# Redesigning a minibinder against a DUF4258 protein

Our target was a DUF4258 domain-containing protein from Methanobrevibacter.

Target sequence: MTIRLDENNIIDFLHGCNKNQLRQTKHSNKRRKFRQILFDDICRLIIEESPINIEQEGSKKFDLTYDYNEEYNIYIVLAIKDKFINIVTQYIINK

Starting binder: MSIEEELDEAFDRLFEKYLERMREQGGKAREEFFRRLVNAIAFFEIYELFEEDSFWDRLRNLLRELEAEEDDPDLEEFLRLVERKRQQ

Predicted starting complex, target first:
Amino acid sequence: MTIRLDENNIIDFLHGCNKNQLRQTKHSNKRRKFRQILFDDICRLIIEESPINIEQEGSKKFDLTYDYNEEYNIYIVLAIKDKFINIVTQYIINK
Amino acid sequence: MSIEEELDEAFDRLFEKYLERMREQGGKAREEFFRRLVNAIAFFEIYELFEEDSFWDRLRNLLRELEAEEDDPDLEEFLRLVERKRQQ
Repeated sequence: MTIRLDENNIIDFLHGCNKNQLRQTKHSNKRRKFRQILFDDICRLIIEESPINIEQEGSKKFDLTYDYNEEYNIYIVLAIKDKFINIVTQYIINK
Repeated sequence: MSIEEELDEAFDRLFEKYLERMREQGGKAREEFFRRLVNAIAFFEIYELFEEDSFWDRLRNLLRELEAEEDDPDLEEFLRLVERKRQQ
């Protein structure tokens, strides 16, 4: 029986994952100069930090907002399928 | 140009346009519109991953809501391309 992911357990789930489970989707590979976010930084946020906001669509799609630095928050959309955490999109939000 | 390339370009135009509007104008309404746009585009990619009709329904409904709020040919074109892609 697979535990259903929700707002109450998603952070613990993500913190228990390793970097090899993180993938970028085909469309998310299109980087814009206005984003300027390294993949390693996105992975660190997901695995090591706690988002300041969580929204979900069922147990598969999670929209996470992270406090990144003094200038920026980062919004990340995840799709969790099987053992993989797919990074669907991300963008920088000015504080 | 393939349908995938057309979609990517249409997505890029929308993303850049509304991100710039959000940054220039600020305010919660602009931020929420942009977030909804990002979620509509994300539903398209998630539909490709899961192939579940519920994600397609969420995508189409959200794009039509955004179109109703902003009379923007780029939104209309993106929806047309998304529908065309599904028919493949």

Every structure and every effect on binding I describe was computed, not measured.

## 1. R23K+F43W+I46V

Relative to the starting design, our first lead, R23K+F43W+I46V was predicted to weaken the association with the target. In the binder's helix 2, Ile46 had rested against the target's Lys61, Ala79 and Val88, and the shorter valine no longer reached Ala79. Trp43 kept phenylalanine's packing and added a hydrogen bond to the target's Glu57, but the binder's Arg58 lost its salt bridge there. Position 23, in helix 1, stayed peripheral. Looser packing may have mattered, though I can't single out one replacement.

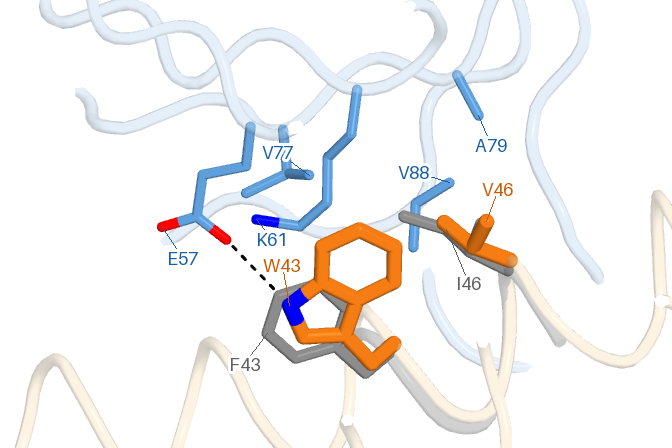
I46V and F43W near the target's Glu57, Lys61, Ala79 and Val88, with old side chains gray, new ones orange and target residues blue. In every panel, a dashed line is a polar contact in that particular model; only those that persist from model to model count as bonds in the text.

## 2. F50S+E52R+F55L

The interaction between the target and the F50S+E52R+F55L variant was predicted to suffer badly. No reliable binding pose emerged. The original residues had all met the target's Lys60: Phe50 from helix 2 and Phe55 from helix 3 by packing, and Glu52, in the loop between, by a salt bridge. Shrinking the rings while facing a lysine with another positive charge plausibly dismantled that cluster.

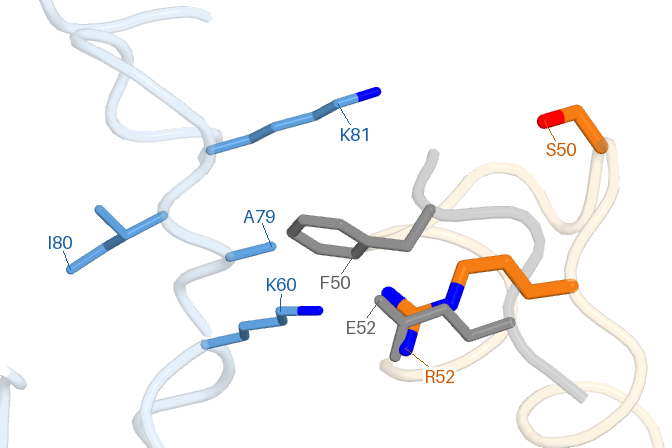
F50S and E52R, laid onto the earlier pose, near the target's Lys60 and Lys81.

## 3. D8N+E52Y+R58F

If I had to sum up the prediction for D8N+E52Y+R58F, it'd be much worse. The model could not place this binder with confidence. Asp8 in helix 1, Glu52 in the loop and Arg58 in helix 3 had formed salt bridges with the target's Lys30, Lys60 and Glu57, respectively. Each replacement was neutral, so lost charge pairing was a likely cause.

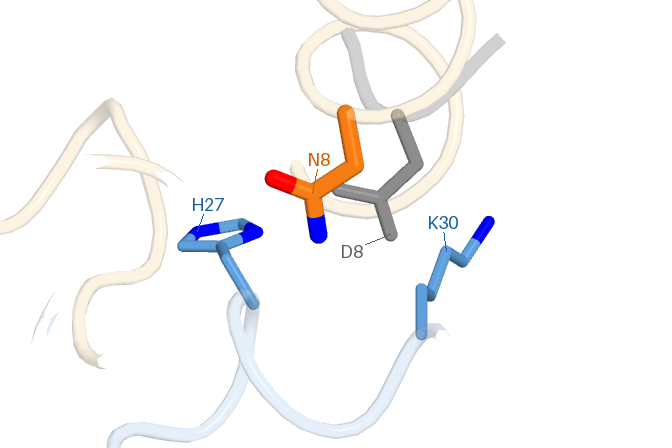
D8N, laid onto the earlier pose, beside the target's His27 and Lys30.

## 4. E16P+M22I+E45I

With E16P+M22I+E45I in place, the binder was predicted to fall far short of the current lead. Again, the pose was uncertain. Glu16 and Met22 had only grazed the target, but proline could have disrupted helix 1. In helix 2, Glu45 had hydrogen-bonded to the target's Thr25 and lain against His27 and Val88, and isoleucine offered no polar tip.

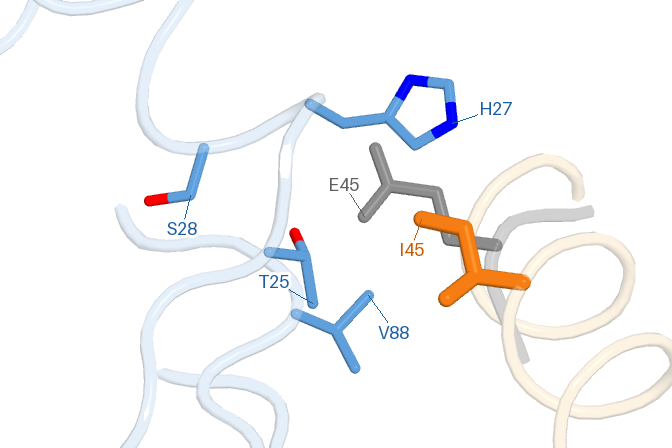
E45I among the target's Thr25, His27, Ser28 and Val88.

## 5. D12S+R35K+E45M

Relative to the current lead, D12S+R35K+E45M sharply weakened the modelled association, leaving no dependable pose. Asp12, in helix 1, had made no lasting contact, and lysine preserved the charge at position 35 in helix 2, opposite the target's Glu55. That made me suspect the hydrophobic replacement of Glu45, although it was not tested alone.

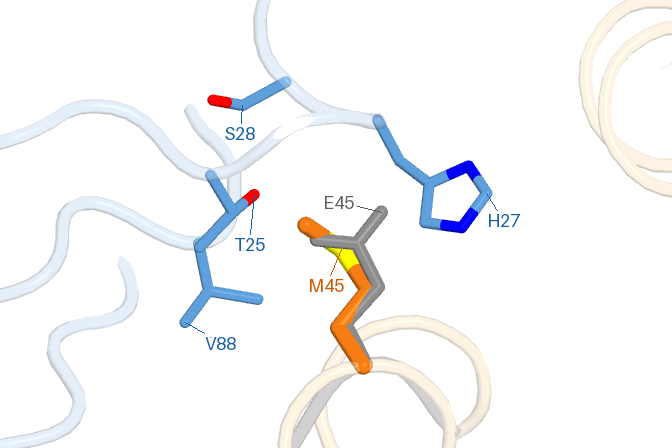
E45M, laid onto the earlier pose, near the target's Thr25, His27 and Val88.

## 6. R23M+R35K+R58S

The interaction between the target and the R23M+R35K+R58S variant was expected to suffer. Lys35 reproduced arginine's salt bridge to the target's Glu55 and its packing on Tyr75, while Met23 settled against Asn94. Ser58, short and uncharged, gave up the bridge to the target's Glu57. That was the visible loss, though not necessarily the cause.

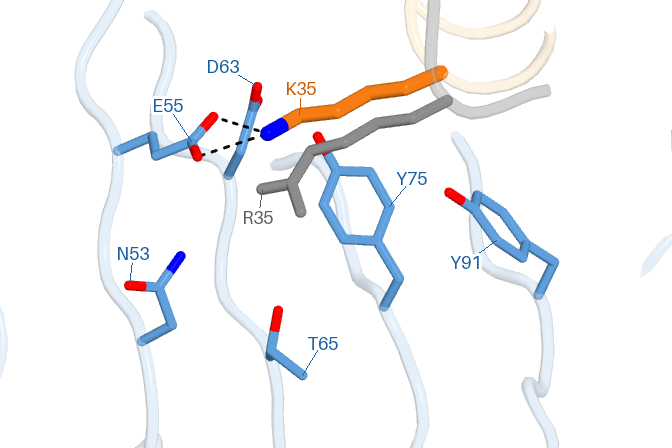
R35K near the target's Glu55 and Tyr75.

## 7. R23M

In a word, the prediction for R23M alone was worse. Arginine had merely brushed the target's Ile92 and Asn94, whereas methionine packed against Asn94. Meanwhile, the binder's Asn39 lost its hydrogen bond to the target's Tyr75. So an added contact did not guarantee a gain, and this replacement might have contributed to the previous decline.

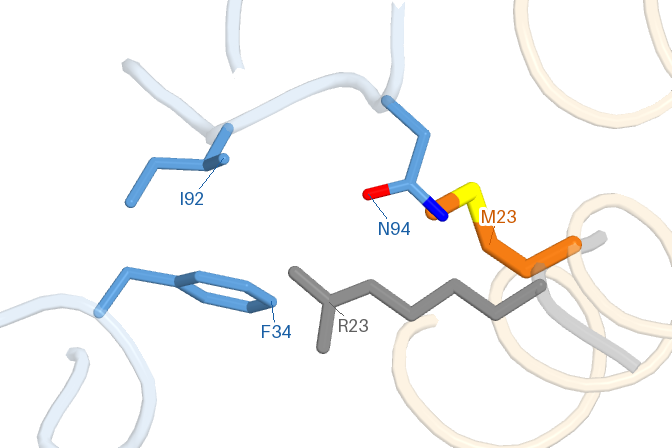
R23M near the target's Ile92 and Asn94.

## 8. F11Y+R35K+L49M

With F11Y+R35K+L49M in place, the binder was predicted to outbind the current lead, and it took over that role. In helix 1, Tyr11 leaned on the target's His27, which phenylalanine had not steadily touched. In helix 2, the longer, flexible Met49 reached the target's Ala79 while keeping leucine's contact with Asn86 and backbone hydrogen bond to Lys81. Lys35 behaved like arginine. Extra packing was a reasonable explanation, but the credit belonged to the set.

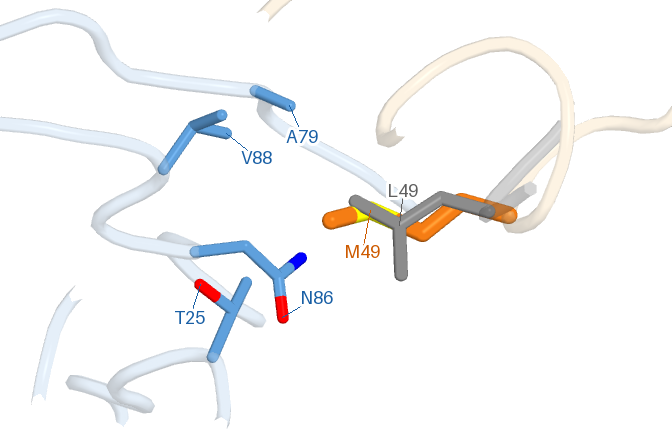
L49M near the target's Ala79, Asn86 and Val88.

## 9. E16D+R23M+E48L

Relative to the current lead, E16D+R23M+E48L left the predicted association about the same, and we kept the lead. Asp16 gained a salt bridge to the target's Arg31. Met23 traded arginine's hydrogen bond to the target's Ile92 backbone for packing on Ile92 and Asn94, and removed a positive charge near the target's Arg35. Position 48, in helix 2, stayed out of contact. These changes may have been minor, or may have cancelled.

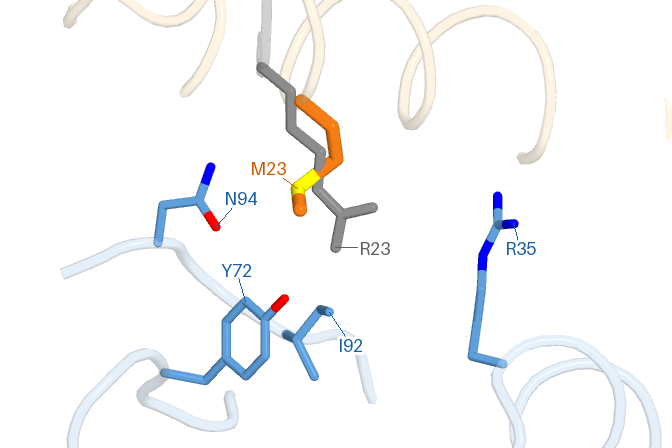
R23M near the target's Arg35, Ile92 and Asn94.

## 10. F15Y+F34L+F55L

The interaction between the target and the F15Y+F34L+F55L variant suffered in the prediction. In helix 1, Phe15 had packed on the target's Arg31, while tyrosine instead met Arg35 and hydrogen-bonded to it. Leu34, in helix 2, still touched the target's Tyr91. But Leu55 let go of the target's Lys60, and the binder's Met49 slipped off Ala79. Perhaps the new polar contact could not repay that lost packing.

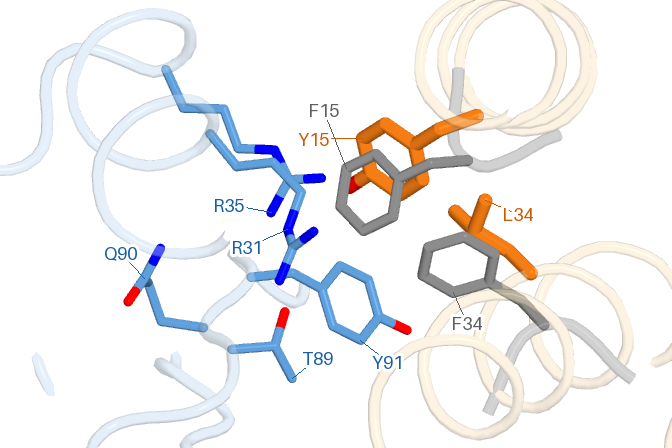
F15Y and F34L near the target's Arg31, Arg35 and Tyr91.

## 11. R23M

If I had to sum up the prediction for R23M on this lead, it'd be neutral. Methionine only skimmed the target's Asn94. Losing the hydrogen bond to the target's Ile92 may have been offset by relieving repulsion from its Arg35. Notice that the same replacement had hurt the starting design: context mattered.

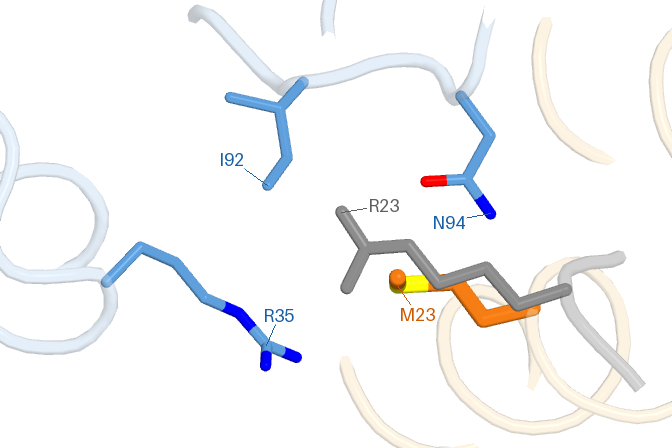
R23M beside the target's Arg35, Ile92 and Asn94.

## 12. K35R+I46L+M49L

With K35R+I46L+M49L in place, the binder was predicted to roughly match the current lead, which we retained. Arg35 kept the target's Tyr75 but not Glu55, Leu46 lost Val88, and Leu49 lost Ala79. The binder's Tyr11 also left the target's His27, while Met22 gained Tyr91. The contacts did not explain the tie, which cautioned against crediting Lys35 or Met49 for the earlier gain.

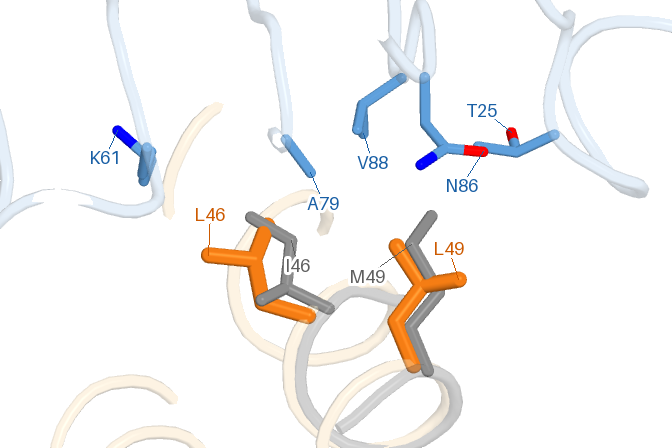
M49L and I46L near the target's Lys61, Ala79, Asn86 and Val88.

## 13. D8E+L19H+F34M

Relative to the current lead, D8E+L19H+F34M strengthened the predicted association, and this variant became the lead. Locally, little changed. Glu8 kept aspartate's hydrogen bond and packing with the target's His27, Met34 stayed on Tyr91, and His19 in helix 1 remained marginal. However, the binder's Ile41 and Ala42 now packed on the target's His27 and Val77, respectively. Together, the replacements may have let helix 2 sit more snugly.

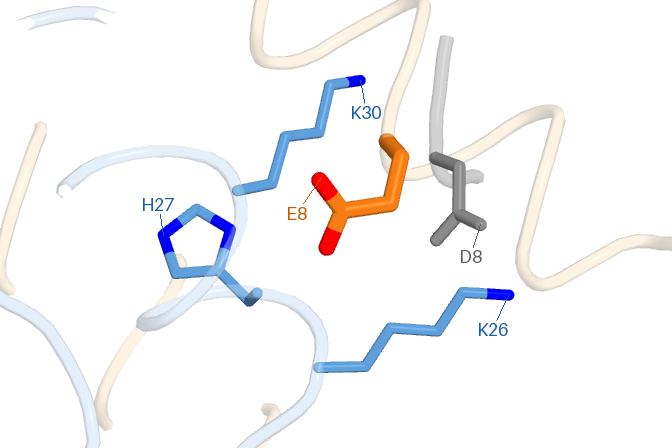
D8E near the target's Lys26, His27 and Lys30.

## 14. E8N+M34V+E45G

The interaction between the target and the E8N+M34V+E45G variant was predicted to suffer severely. The binder shifted, and none of the new residues held a steady contact. Glu8 and Glu45 had both engaged the target's His27, and Met34 its Tyr91. The binder's Ile41 and Ala42 lost their packing too. Shorter side chains probably removed those supports, and glycine may also have loosened helix 2.

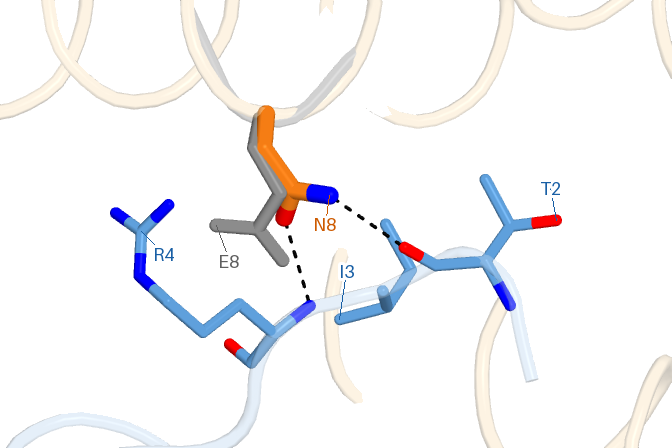
E8N, with the old binder laid onto the new pose, near the target's Thr2, Ile3 and Arg4.

## 15. F50T

In a word, the prediction for F50T was worse. Phenylalanine had lain against the target's Lys60 and Lys81, which threonine scarcely reached. New hydrogen bonds from the binder's His19 and Glu45 to the target's Tyr91 and Thr25 did not compensate. Lysines have long hydrocarbon stems, and a broad ring seemed better suited to covering them.

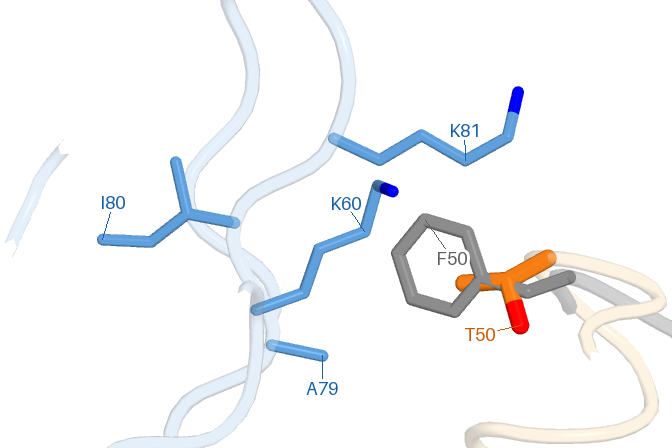
F50T near the target's Lys60 and Lys81.

## 16. V82S

With V82S in place, the binder was predicted to outbind the current lead, and we carried it forward. Position 82, in helix 4, had no steady target contact before or after, and the binder's Ala42 actually lost its packing on the target's Val77. The contacts did not explain this gain.

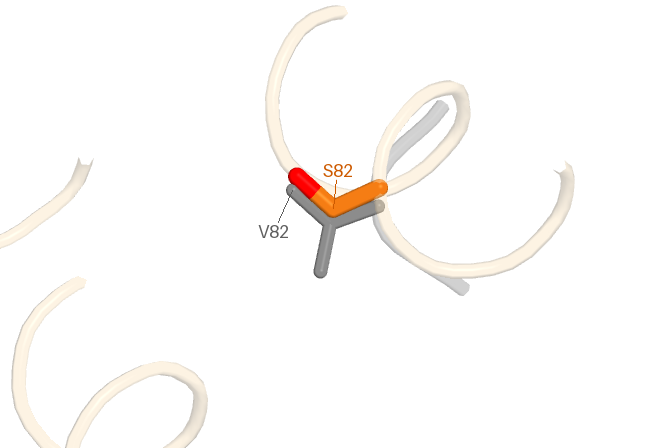
V82S, with no target residue close enough to be drawn.

## 17. F43D

Relative to the current lead, F43D drastically weakened the predicted association. No convincing pose remained. From helix 2, Phe43 had covered the target's Glu57 and Lys61. Aspartate removed that surface and put a negative charge near Glu57, which probably outweighed any attraction to the lysine.

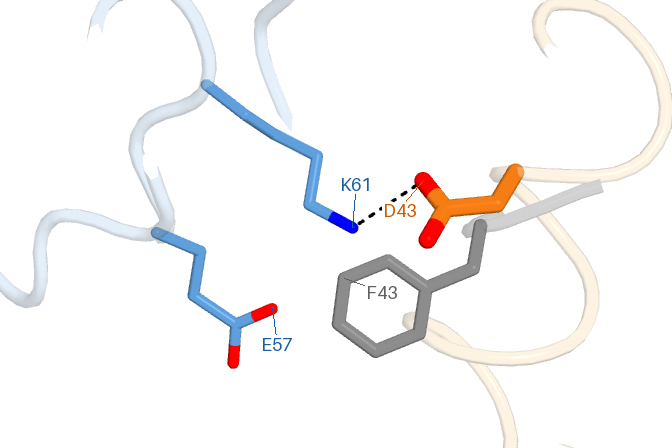
F43D beside the target's Glu57 and Lys61.

## 18. E45D

The interaction between the target and the E45D variant was expected to suffer. Aspartate kept the charge and the packing on the target's His27 and Val88, and even hydrogen-bonded to His27. Yet the binder's Tyr11 lost its contact with that histidine. I inferred that side-chain length mattered here as well as charge.

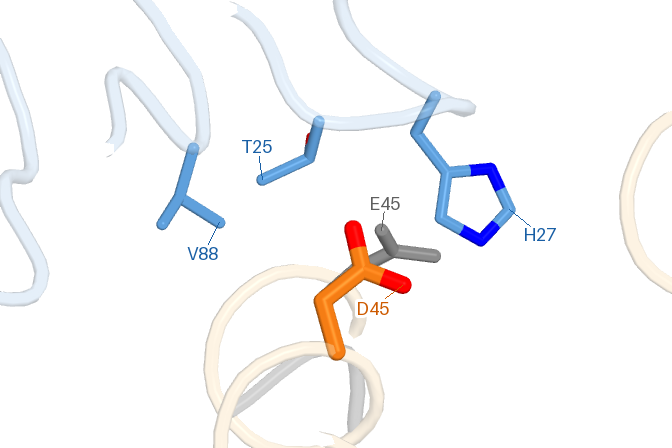
E45D near the target's Thr25, His27 and Val88.

## The resulting design

The best design came from variant 16 and carried D8E+F11Y+L19H+F34M+R35K+L49M+V82S. It was predicted to bind far better than the start, with a confidently modelled interface.

Final binder: MSIEEELEEAYDRLFEKYHERMREQGGKAREEFMKRLVNAIAFFEIYEMFEEDSFWDRLRNLLRELEAEEDDPDLEEFLRLSERKRQQ

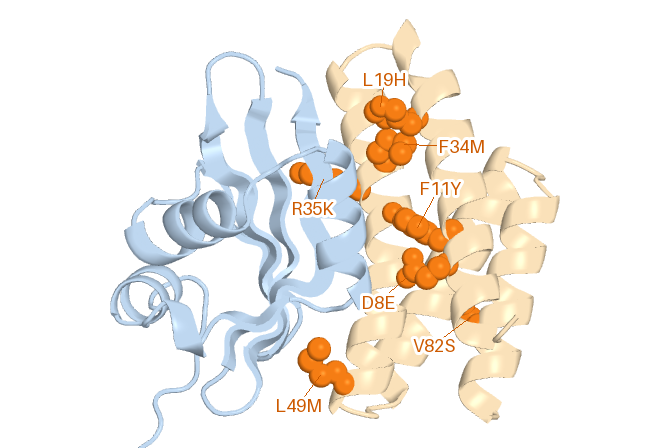
The whole final complex, with the target pale blue, the binder pale orange and side chains that differ from the start as orange spheres.

So what did this target want? The predictions favored large hydrophobic side chains along the binder's helix 2, facing the target's strands. Single replacements supported Phe43 over the target's Glu57 and Lys61, and Phe50 against its Lys60 and Lys81. Less directly, they favored isoleucine or leucine at 46, methionine or leucine at 49, and Met34 against the target's Tyr91.

Around the target's His27, the predictions favored glutamate at binder position 45, accompanied by Glu8, Tyr11 and Ile41. They also favored complementary charges, though these were tested only in combinations: Glu52 facing the target's Lys60, and Arg58 facing its Glu57.

What they disfavored was a small polar residue at binder position 43 or 50, shortening Glu45 or making it hydrophobic, and removing several salt bridges at once.